The target is spheroidene monooxygenase from Nannocystis, or one domain of it: MPDAPALRWVHRPPPGAPITTVTVLRFPPGQRLWAFQQMGRARAPLAATPGLSFWRLCGSGGGLGFSARPDLSRYALVATWSSEHVLEDFFARSALFAAYRARAREAWTVALLTVRGRGSWGGTCPFGPGLSDLPQGLPVVAITRARLRLRGFFHFWARVPAINRRLVRAPGLRVALGIGELPWIRPVTFSVWDDAASLEQFAWAGSNHQAAARAALARRWFAEDLFFRFAAAGSAGSLDGRDPAFG

The starting binder is a nanobody, numbered sequentially rather than by an antibody scheme: QVQLQESGGGLVQAGDSLRLSCTTSGSILRLYAVGWFRQAPGEEREFGASIHNDGSTFYADSVKGRFTISRDNAKNTVYLQMNSLKAEDTAVYYCAARGDGFGSGLDAVFYWGQGTQVTVSS

Structure prediction before any mutation:
């Protein structure tokens, strides 16, 4: 079994700063049932992990925010750790993570430091406070989530194909994934960008006066939302043969 | 419902300065990022600058160093100070607001003002 690559830090977190990681795992066909089963079975070991203040184990699909076609070969762990030491200990010594690595064909982890954000995920704030003094040249990661009420469900689904087409063509985008806790649960958008300006340009682009007014009415359809931006501070491994953050 | 109103546009000469104002309804600045865009005739609307509820600012390369975005929460107003104006800055300038995250287009809620004309003569 190959050794897990250690995180390579481009910018080390301040001592004691909470760190968010996103780990993306891809499984060969013979391990996909096992990987799916971990959506339930891994909950107790994760809940028992010291210094892991937030976690969500997610499936994935194509496109932005929703999985119209689930990708049963690919899963993501979103996690917030109390310190760099706790994070590194988990990735090096956890029996749960060792079991994942033994079965995954590919694993990629990006370590994230919060720049700013707001909102909740399952009723709590999942990420650490915004840090000052972060270097300006680091890649930027966005995590967004919105949980729709039933009344907004079909209107929201109708918009996804057009938004996905715009996203995949956005200047400065390195990777975008739709992830979610179960195949049928409202997805989370995870994206990696060259810089903050690229993300700002995408976030503001594409709407005209009338579309923006209609989108404002659609916000009444959200039961919960979350919008966070991070600086990518380190990574390990690869996603589809490359490192989207630093390679 | 969020409403935005731009003011301060006009005709100026190259090299001059001009200050645009975007007055917002309610306490929008505590909850939303506010941005300035511009649109020259026959062109698509172009991002210029934004300011977030924590005070951080972002600028397009074409205006960085010449334009400054700021806010006054007591007056519910966002300002765009435009210095060293050039003829190519001639455009209709729009303010816009969206939820303050760097969200995807799925989460973005945009409100636009009516626009104010800025004309820079050479």
């Amino acid at each position: 079994m190959p050794d897990a690559p250690a995180l390579r830090w481009v910018h080390r977190p301040p001592p004691g700063a909470p760190i968010t990681t996103v780990t993306v795992l891809r499984f060969p066909p013979g391990q996909r049932l096992w990987a799916f089963q971990q959506m339930g079975r891994a909950r107790a070991p994760l809940a028992a992990t010291p210094g892991l203040s937030f976690w969500r184990l997610c499936g994935s699909g194509g496109g932005l925010g929703f999985s119209a076609r689930p990708d049963l070969s690919r899963y993501a762990l979103v996690a917030t750790w109390s310190s760099e030491h706790v994070l590194e200990d988990f990735f090096a010594r956890s029996a749960l993570f060792a079991a994942y690595r033994a079965r995954a064909r590919e694993a990629w982890t990006v370590a994230l430091l919060t720049v700013r954000g707001r909102g909740s995920w399952g009723g709590t704030c999942p990420f650490g406070p915004g840090l000052s003094d972060l270097p300006q040249g680091l890649p930027v990661v966005a995590i967004t989530r919105a949980r729709l009420r039933l009344r907004g469900f079909f209107h929201f689904w109708a918009r996804v194909p057009a938004i996905n087409r715009r996203l995949v063509r956005a200047p400065g985008l390195r990777v975008a994934l739709g992830i979610g806790e179960l195949p049928w649960i409202r997805p989370v958008t995870f994206s990696v960008w060259d810089d903050a300006a690229s993300l700002e340009q995408f976030a503001w682009a594409g709407s005209n006066h009338q579309a923006a007014a209609r989108a404002a009415l659609a916000r009444r359809w959200f039961a919960e939302d979350l919008f966070f931006r991070f600086a990518a501070a380190g990574s390990a491994g690869s996603l589809d043969g490359r490192d989207p953050a630093f390679g | 419902q969020v409403q935005l109103q731009e003011s301060g546009g006009g005709l100026v000469q190259a090299g001059d300065s001009l200050r645009l104002s975007c007055t917002t309804s309610g306490s929008i600045l505590r909850l939303y990022a506010v941005g300035w865009f511009r649109q020259a005739p026959g062109e698509e609307r172009e991002f210029g600058a934004s300011i977030h509820n924590d005070g951080s600012t972002f600028y397009a390369d074409s205006v960085k160093g010449r334009f400054t975005i700021s806010r006054d929460n007591a007056k519910n107003t966002v300002y765009l100070q435009m210095n060293s104006l050039k003829a190519e800055d001639t455009a209709v300038y729009y303010c816009a607001a969206r939820g303050d995250g760097f969200g995807s287009g799925l989460d973005a809620v945009f409100y636009w003002g009516q626009g104010t004309q800025v004309t820079v003569s050479s």

The site centers on the target's helical residues E200 and W204. The binder's S50, H52 and R98 make polar contacts with E200, while its F37, F47 and F110 help enclose W204. CDR2 also meets target R116, and CDR3 reaches toward target F156 and I163. All structures and binding outcomes here are computed, not measured.

Binder F58 lies against target R116, A196, E200 and R229, while S104 in CDR3 grazes target T144 and F202. Is F58M/S104Y expected to increase affinity?

Result: No; essentially no change is expected. Y104 packs against target T144 and F227, but M58 leaves the arginines and binder S50 loses its hydrogen bond to E200. Gains and losses may cancel. The starting sequence remains the working design.

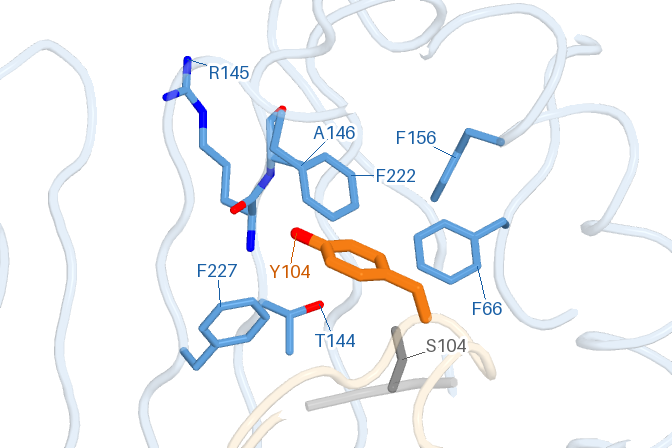
S104Y, with the old side chain in gray, the new in orange, and target residues including T144 and F227 in blue. The close-ups each come from a single predicted structure, whose polar contacts are dashed; the text counts only contacts that most of the models share.

In CDR3, D100 skims target R118, and L106 rests on target F156 and I163. What is the expected affinity change for the D100Y/L106I mutant?

Result: A decrease. The mutant cannot be placed reliably on the target, so contacts offer no explanation.

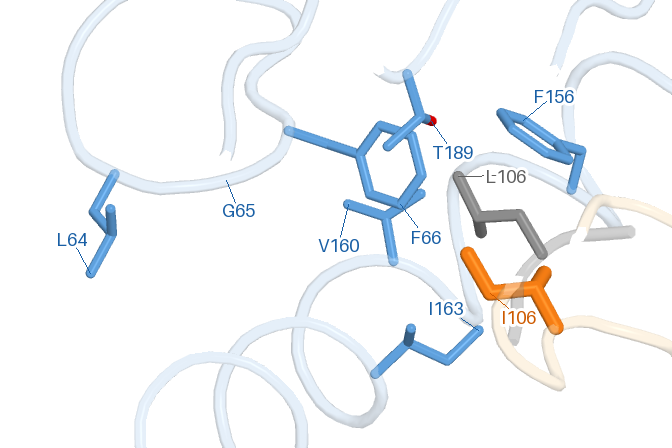
L106I beside target F66, F156 and I163.

Binder R98 forms a salt bridge with target E200 and lies against A203 and W204, whereas binder S104 makes little contact. In which direction does R98S/S104L push predicted binding?

Result: Nowhere; it stays about level, and the mutant is set aside. S98 keeps only W204, but L104 settles among target F66, T144, A146, F156 and F222. New hydrophobic packing may offset the lost salt bridge.

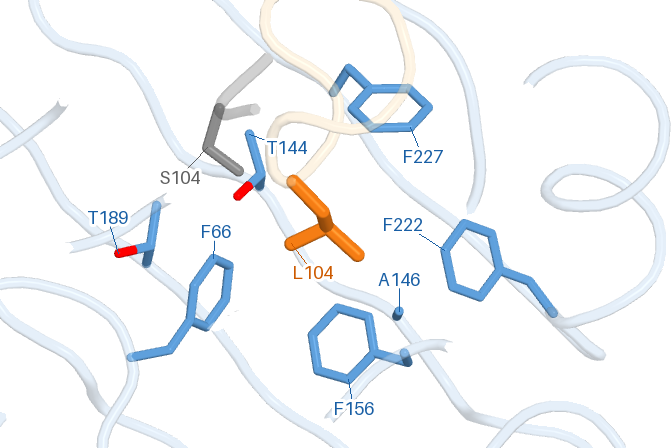
S104L among target F66, F156 and F222.

Binder F110 sits on target W204 and S207, and D100 only brushes target R118. Is D100H/F110Y expected to increase affinity?

Result: No; about the same affinity is expected. Y110 hydrogen-bonds to the backbone of target A203 and W204, while H100 stays peripheral. The new bonds may merely repay the cost of taking polar groups out of water. Neither substitution is kept.

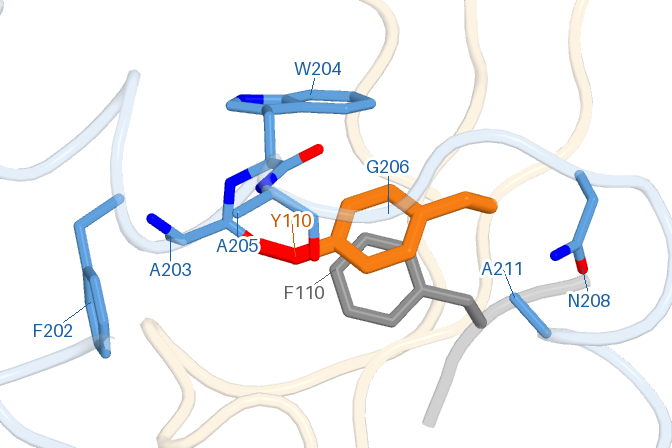
F110Y near target A203, W204 and G206.

In CDR2, S56 hydrogen-bonds to target R116; in CDR3, A108 grazes target A203 and A215. What is the expected affinity change for S56Y/A108S?

Result: An increase, making this the working design. In a shifted pose, Y56 trades the hydrogen bond for packing against target V115 and R116, while S108 hardly reaches A203. An aromatic ring suits an arginine's flat face and aliphatic stem, although neither substitution is tested alone.

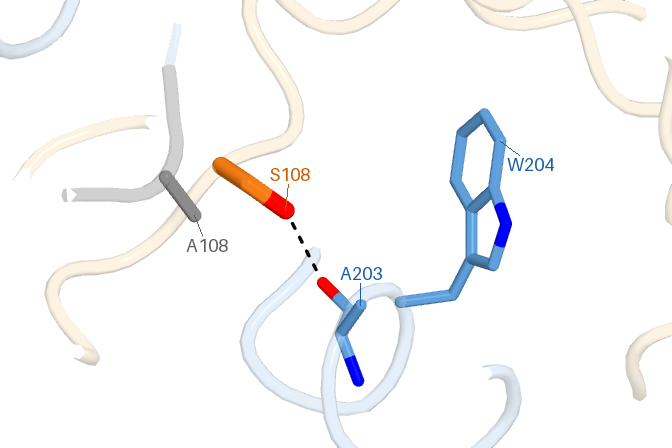
A108S near target A203 and W204.

Binder L106 still rests on target F156 and I163, and F110 now lies on target A215. In which direction does L106A/F110H push predicted binding?

Result: Downward. A106 keeps I163 but loses F156, despite gaining a backbone hydrogen bond to target R166. H110 keeps A215 and bonds to target R219. The lost packing may matter, as may a shift that brings binder D61 close to the like-charged target D195.

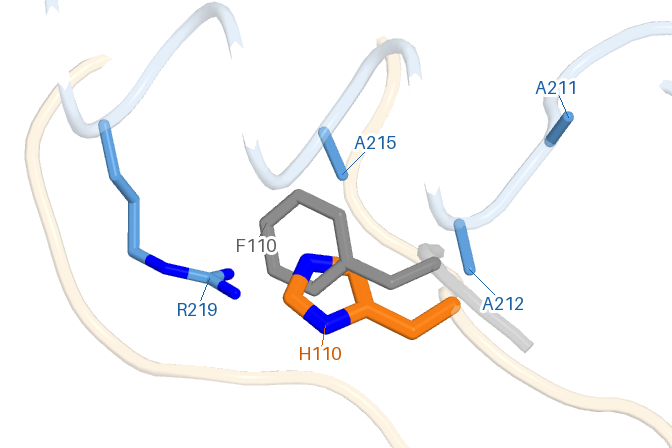
F110H beside target A215 and R219.

Binder F58 covers target A196 and E200, while R98 pairs with E200 and leans on W204. Is F58Y/R98Y expected to increase affinity?

Result: No; a large decrease is expected, and no dependable pose emerges. Tyrosine cannot form the salt bridge, but neither could the serine tolerated earlier, so added bulk or the absence of compensating packing may contribute.

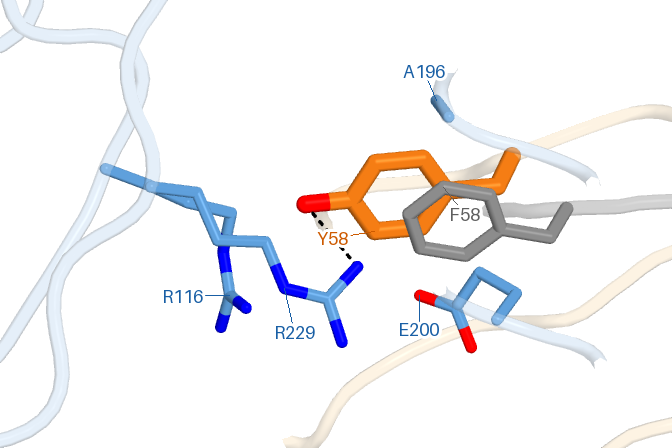
F58Y with target R116, A196, E200 and R229.

In CDR3, F102 now just brushes target F227, and the backbone of G105 hydrogen-bonds to target R166. What is the expected affinity change for F102D/G105L?

Result: An increase, and both substitutions join the working design. The pose shifts, D102 hydrogen-bonds to target T144, and L105 nestles among target T144, R145, A146, F156, P187 and T189. Leucine plausibly fills a largely nonpolar recess that glycine cannot, though the credit may be shared.

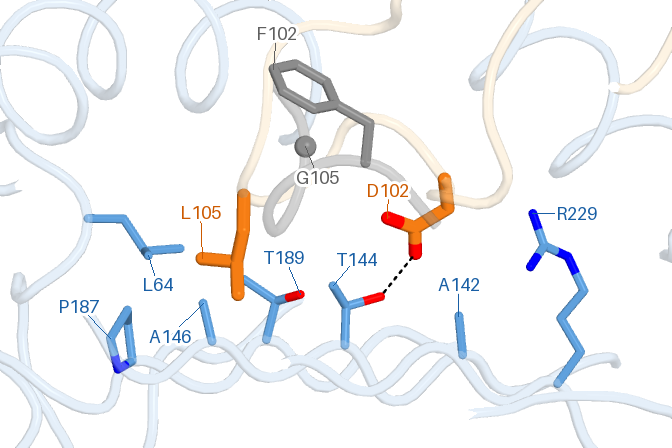
G105L and F102D near target T144, A146, P187 and T189.

Binder F58 remains on target A196 and E200, and L106 now contacts target F222. In which direction does F58W/L106F push predicted binding?

Result: Sharply downward. F106 touches target A218 and F222, and binder D107 gains a salt bridge to target R214, but W58 finds no stable contact. The larger rings may displace the binder from a better fit.

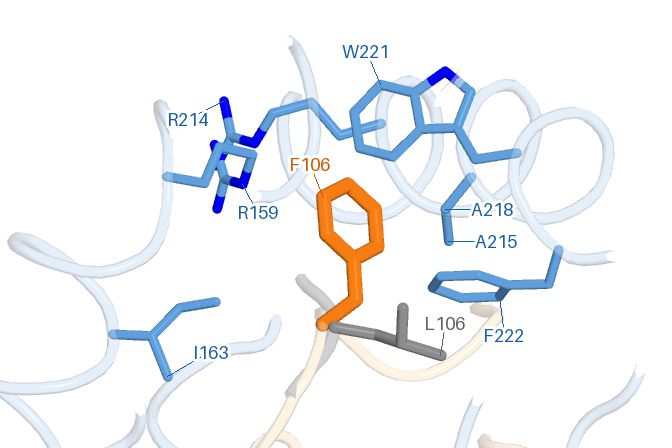
L106F beside target A218, W221 and F222.

Binder S50 hydrogen-bonds to target E200 and touches W204; binder D54 and A97 only graze target R116 and W204, respectively. Is S50R/D54N/A97Y expected to increase affinity?

Result: No; a large decrease is expected. R50 still touches W204, but target E200 loses its hydrogen bonds from both position 50 and binder H52. N54 and Y97 add little contact. The extra bulk probably disturbs the close arrangement around E200.

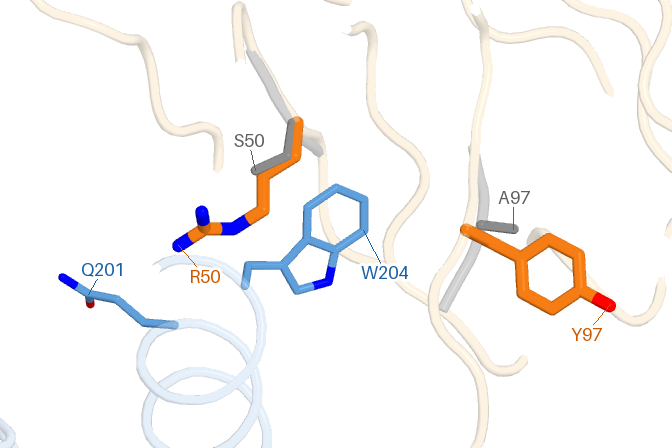
S50R and A97Y near target Q201 and W204, with the old binder laid onto the new pose.

Binder L105 occupies the recess by target T144 and F156, and F110 spans target W204, G206, S207 and Q210. What is the expected affinity change for L105G/F110D?

Result: A large decrease. G105 merely skims target I163, and D110 retains only S207. Removing hydrophobic packing in both places is the likely cause.

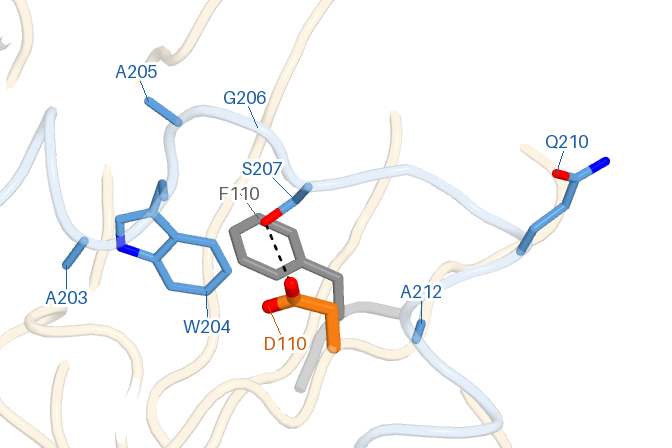
F110D beside target W204, G206, S207 and Q210.

Binder R98 pairs with target E200 but sits near the like-charged R229; binder S104 touches target T189, and L105 fills the recess. In which direction does R98Q/S104Y/L105I push predicted binding?

Result: Steeply downward. Q98 keeps W204 without the salt bridge, Y104 has no lasting contact, and I105 only brushes target F227. Binder F47 and S50 also come off W204. Isoleucine's branching near the backbone may suit this loop poorly, but the effects cannot be separated.

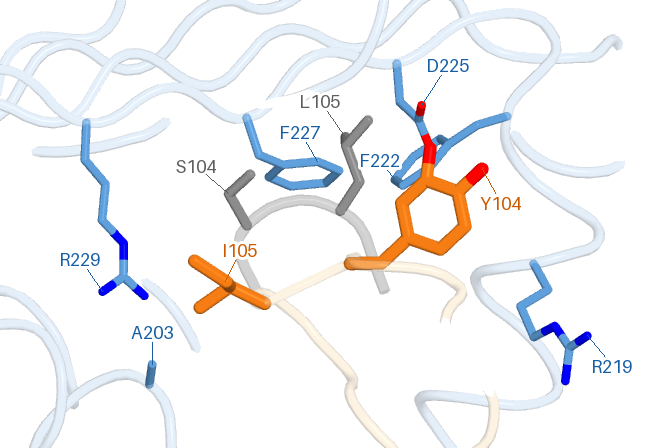
L105I and S104Y near target F222 and F227, with the old binder laid onto the new pose.

In CDR1, V34 scarcely meets target W204; in CDR3, D102 hydrogen-bonds to target T144. Is V34P/D102N expected to increase affinity?

Result: No; a large decrease is expected, with no trustworthy pose to explain it. Asparagine can still hydrogen-bond, whereas proline may distort the nanobody's backbone, but either substitution could be responsible.

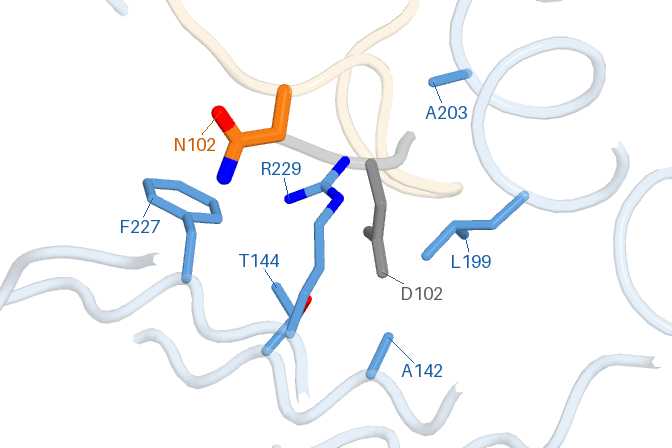
D102N near target T144 and R229, with the mutant laid onto the earlier design's pose.

Binder R98 engages target E200, A203 and W204, and L105 lies in the recess by target F156. What is the expected affinity change for R98E/L105V?

Result: A large decrease. The pose is too uncertain to read contacts from. Glutamate would presumably repel E200, and valine may be too short for the recess.

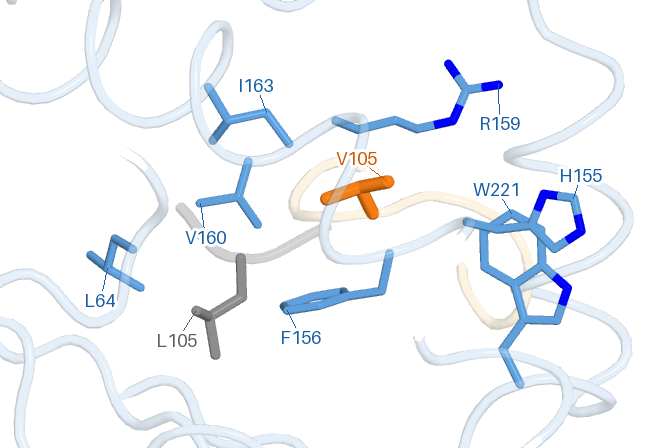
L105V near target F156 and I163, with the mutant laid onto the earlier design's pose.

Binder D102 bonds to target T144, S108 grazes target A203, Q210 and A213, and V109 rests on A213. In which direction does D102Y/S108L/V109L push predicted binding?

Result: Upward, and all three are kept. In a shifted pose, Y102 takes over the recess, also touching target F66 and F222 and hydrogen-bonding to T189 and the T144 backbone. Binder L105 moves to target F66, I163, T189 and F202. L108 packs against target R159, R214, A218 and W221, and L109 against A215 and A218. Tyrosine seems to offer both bulk and polar bonding, while the leucines likely add buried surface.

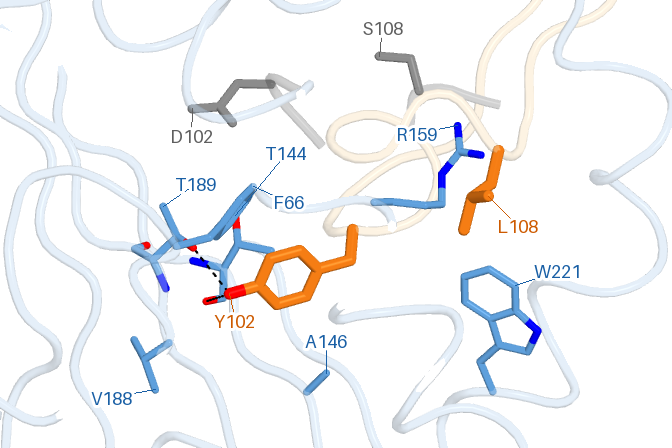
D102Y and S108L near target T144, R159, T189 and W221, with the old binder laid onto the new pose.

This mutant, S56Y/F102Y/G105L/A108L/V109L relative to the start, is the best overall and is predicted to bind far better than the starting design, with moderate confidence in its interface: QVQLQESGGGLVQAGDSLRLSCTTSGSILRLYAVGWFRQAPGEEREFGASIHNDGYTFYADSVKGRFTISRDNAKNTVYLQMNSLKAEDTAVYYCAARGDGYGSLLDLLFYWGQGTQVTVSS

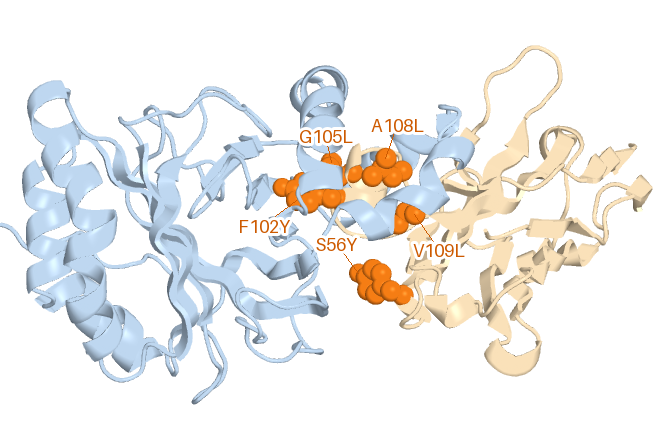
The final complex, with the target pale blue, the binder pale orange, and side chains that differ from the start as orange spheres.

The predictions favor a binder that surrounds target W204 with aromatic residues at 37, 47 and 110, and meets target E200 with S50, H52, F58 and R98. Target R116 is served by binder Y32, D54 and Y56, and target R118 and R166 by binder D100 and D107. In CDR3, they favor tyrosine at 102 for the recess around target T144, F156 and T189, with leucines at 105, 106, 108 and 109 covering the neighboring nonpolar surface.

The cautions all come from combined substitutions, so they are tentative. The predictions disfavor extra bulk at binder positions 50, 58 and 97, proline at 34, histidine or aspartate at 110, and replacing the leucines at 105 or 106. Losing R98 is tolerated only in the mutant that pairs serine there with new hydrophobic packing, and added hydrogen bonds or salt bridges do not by themselves ensure better predicted binding.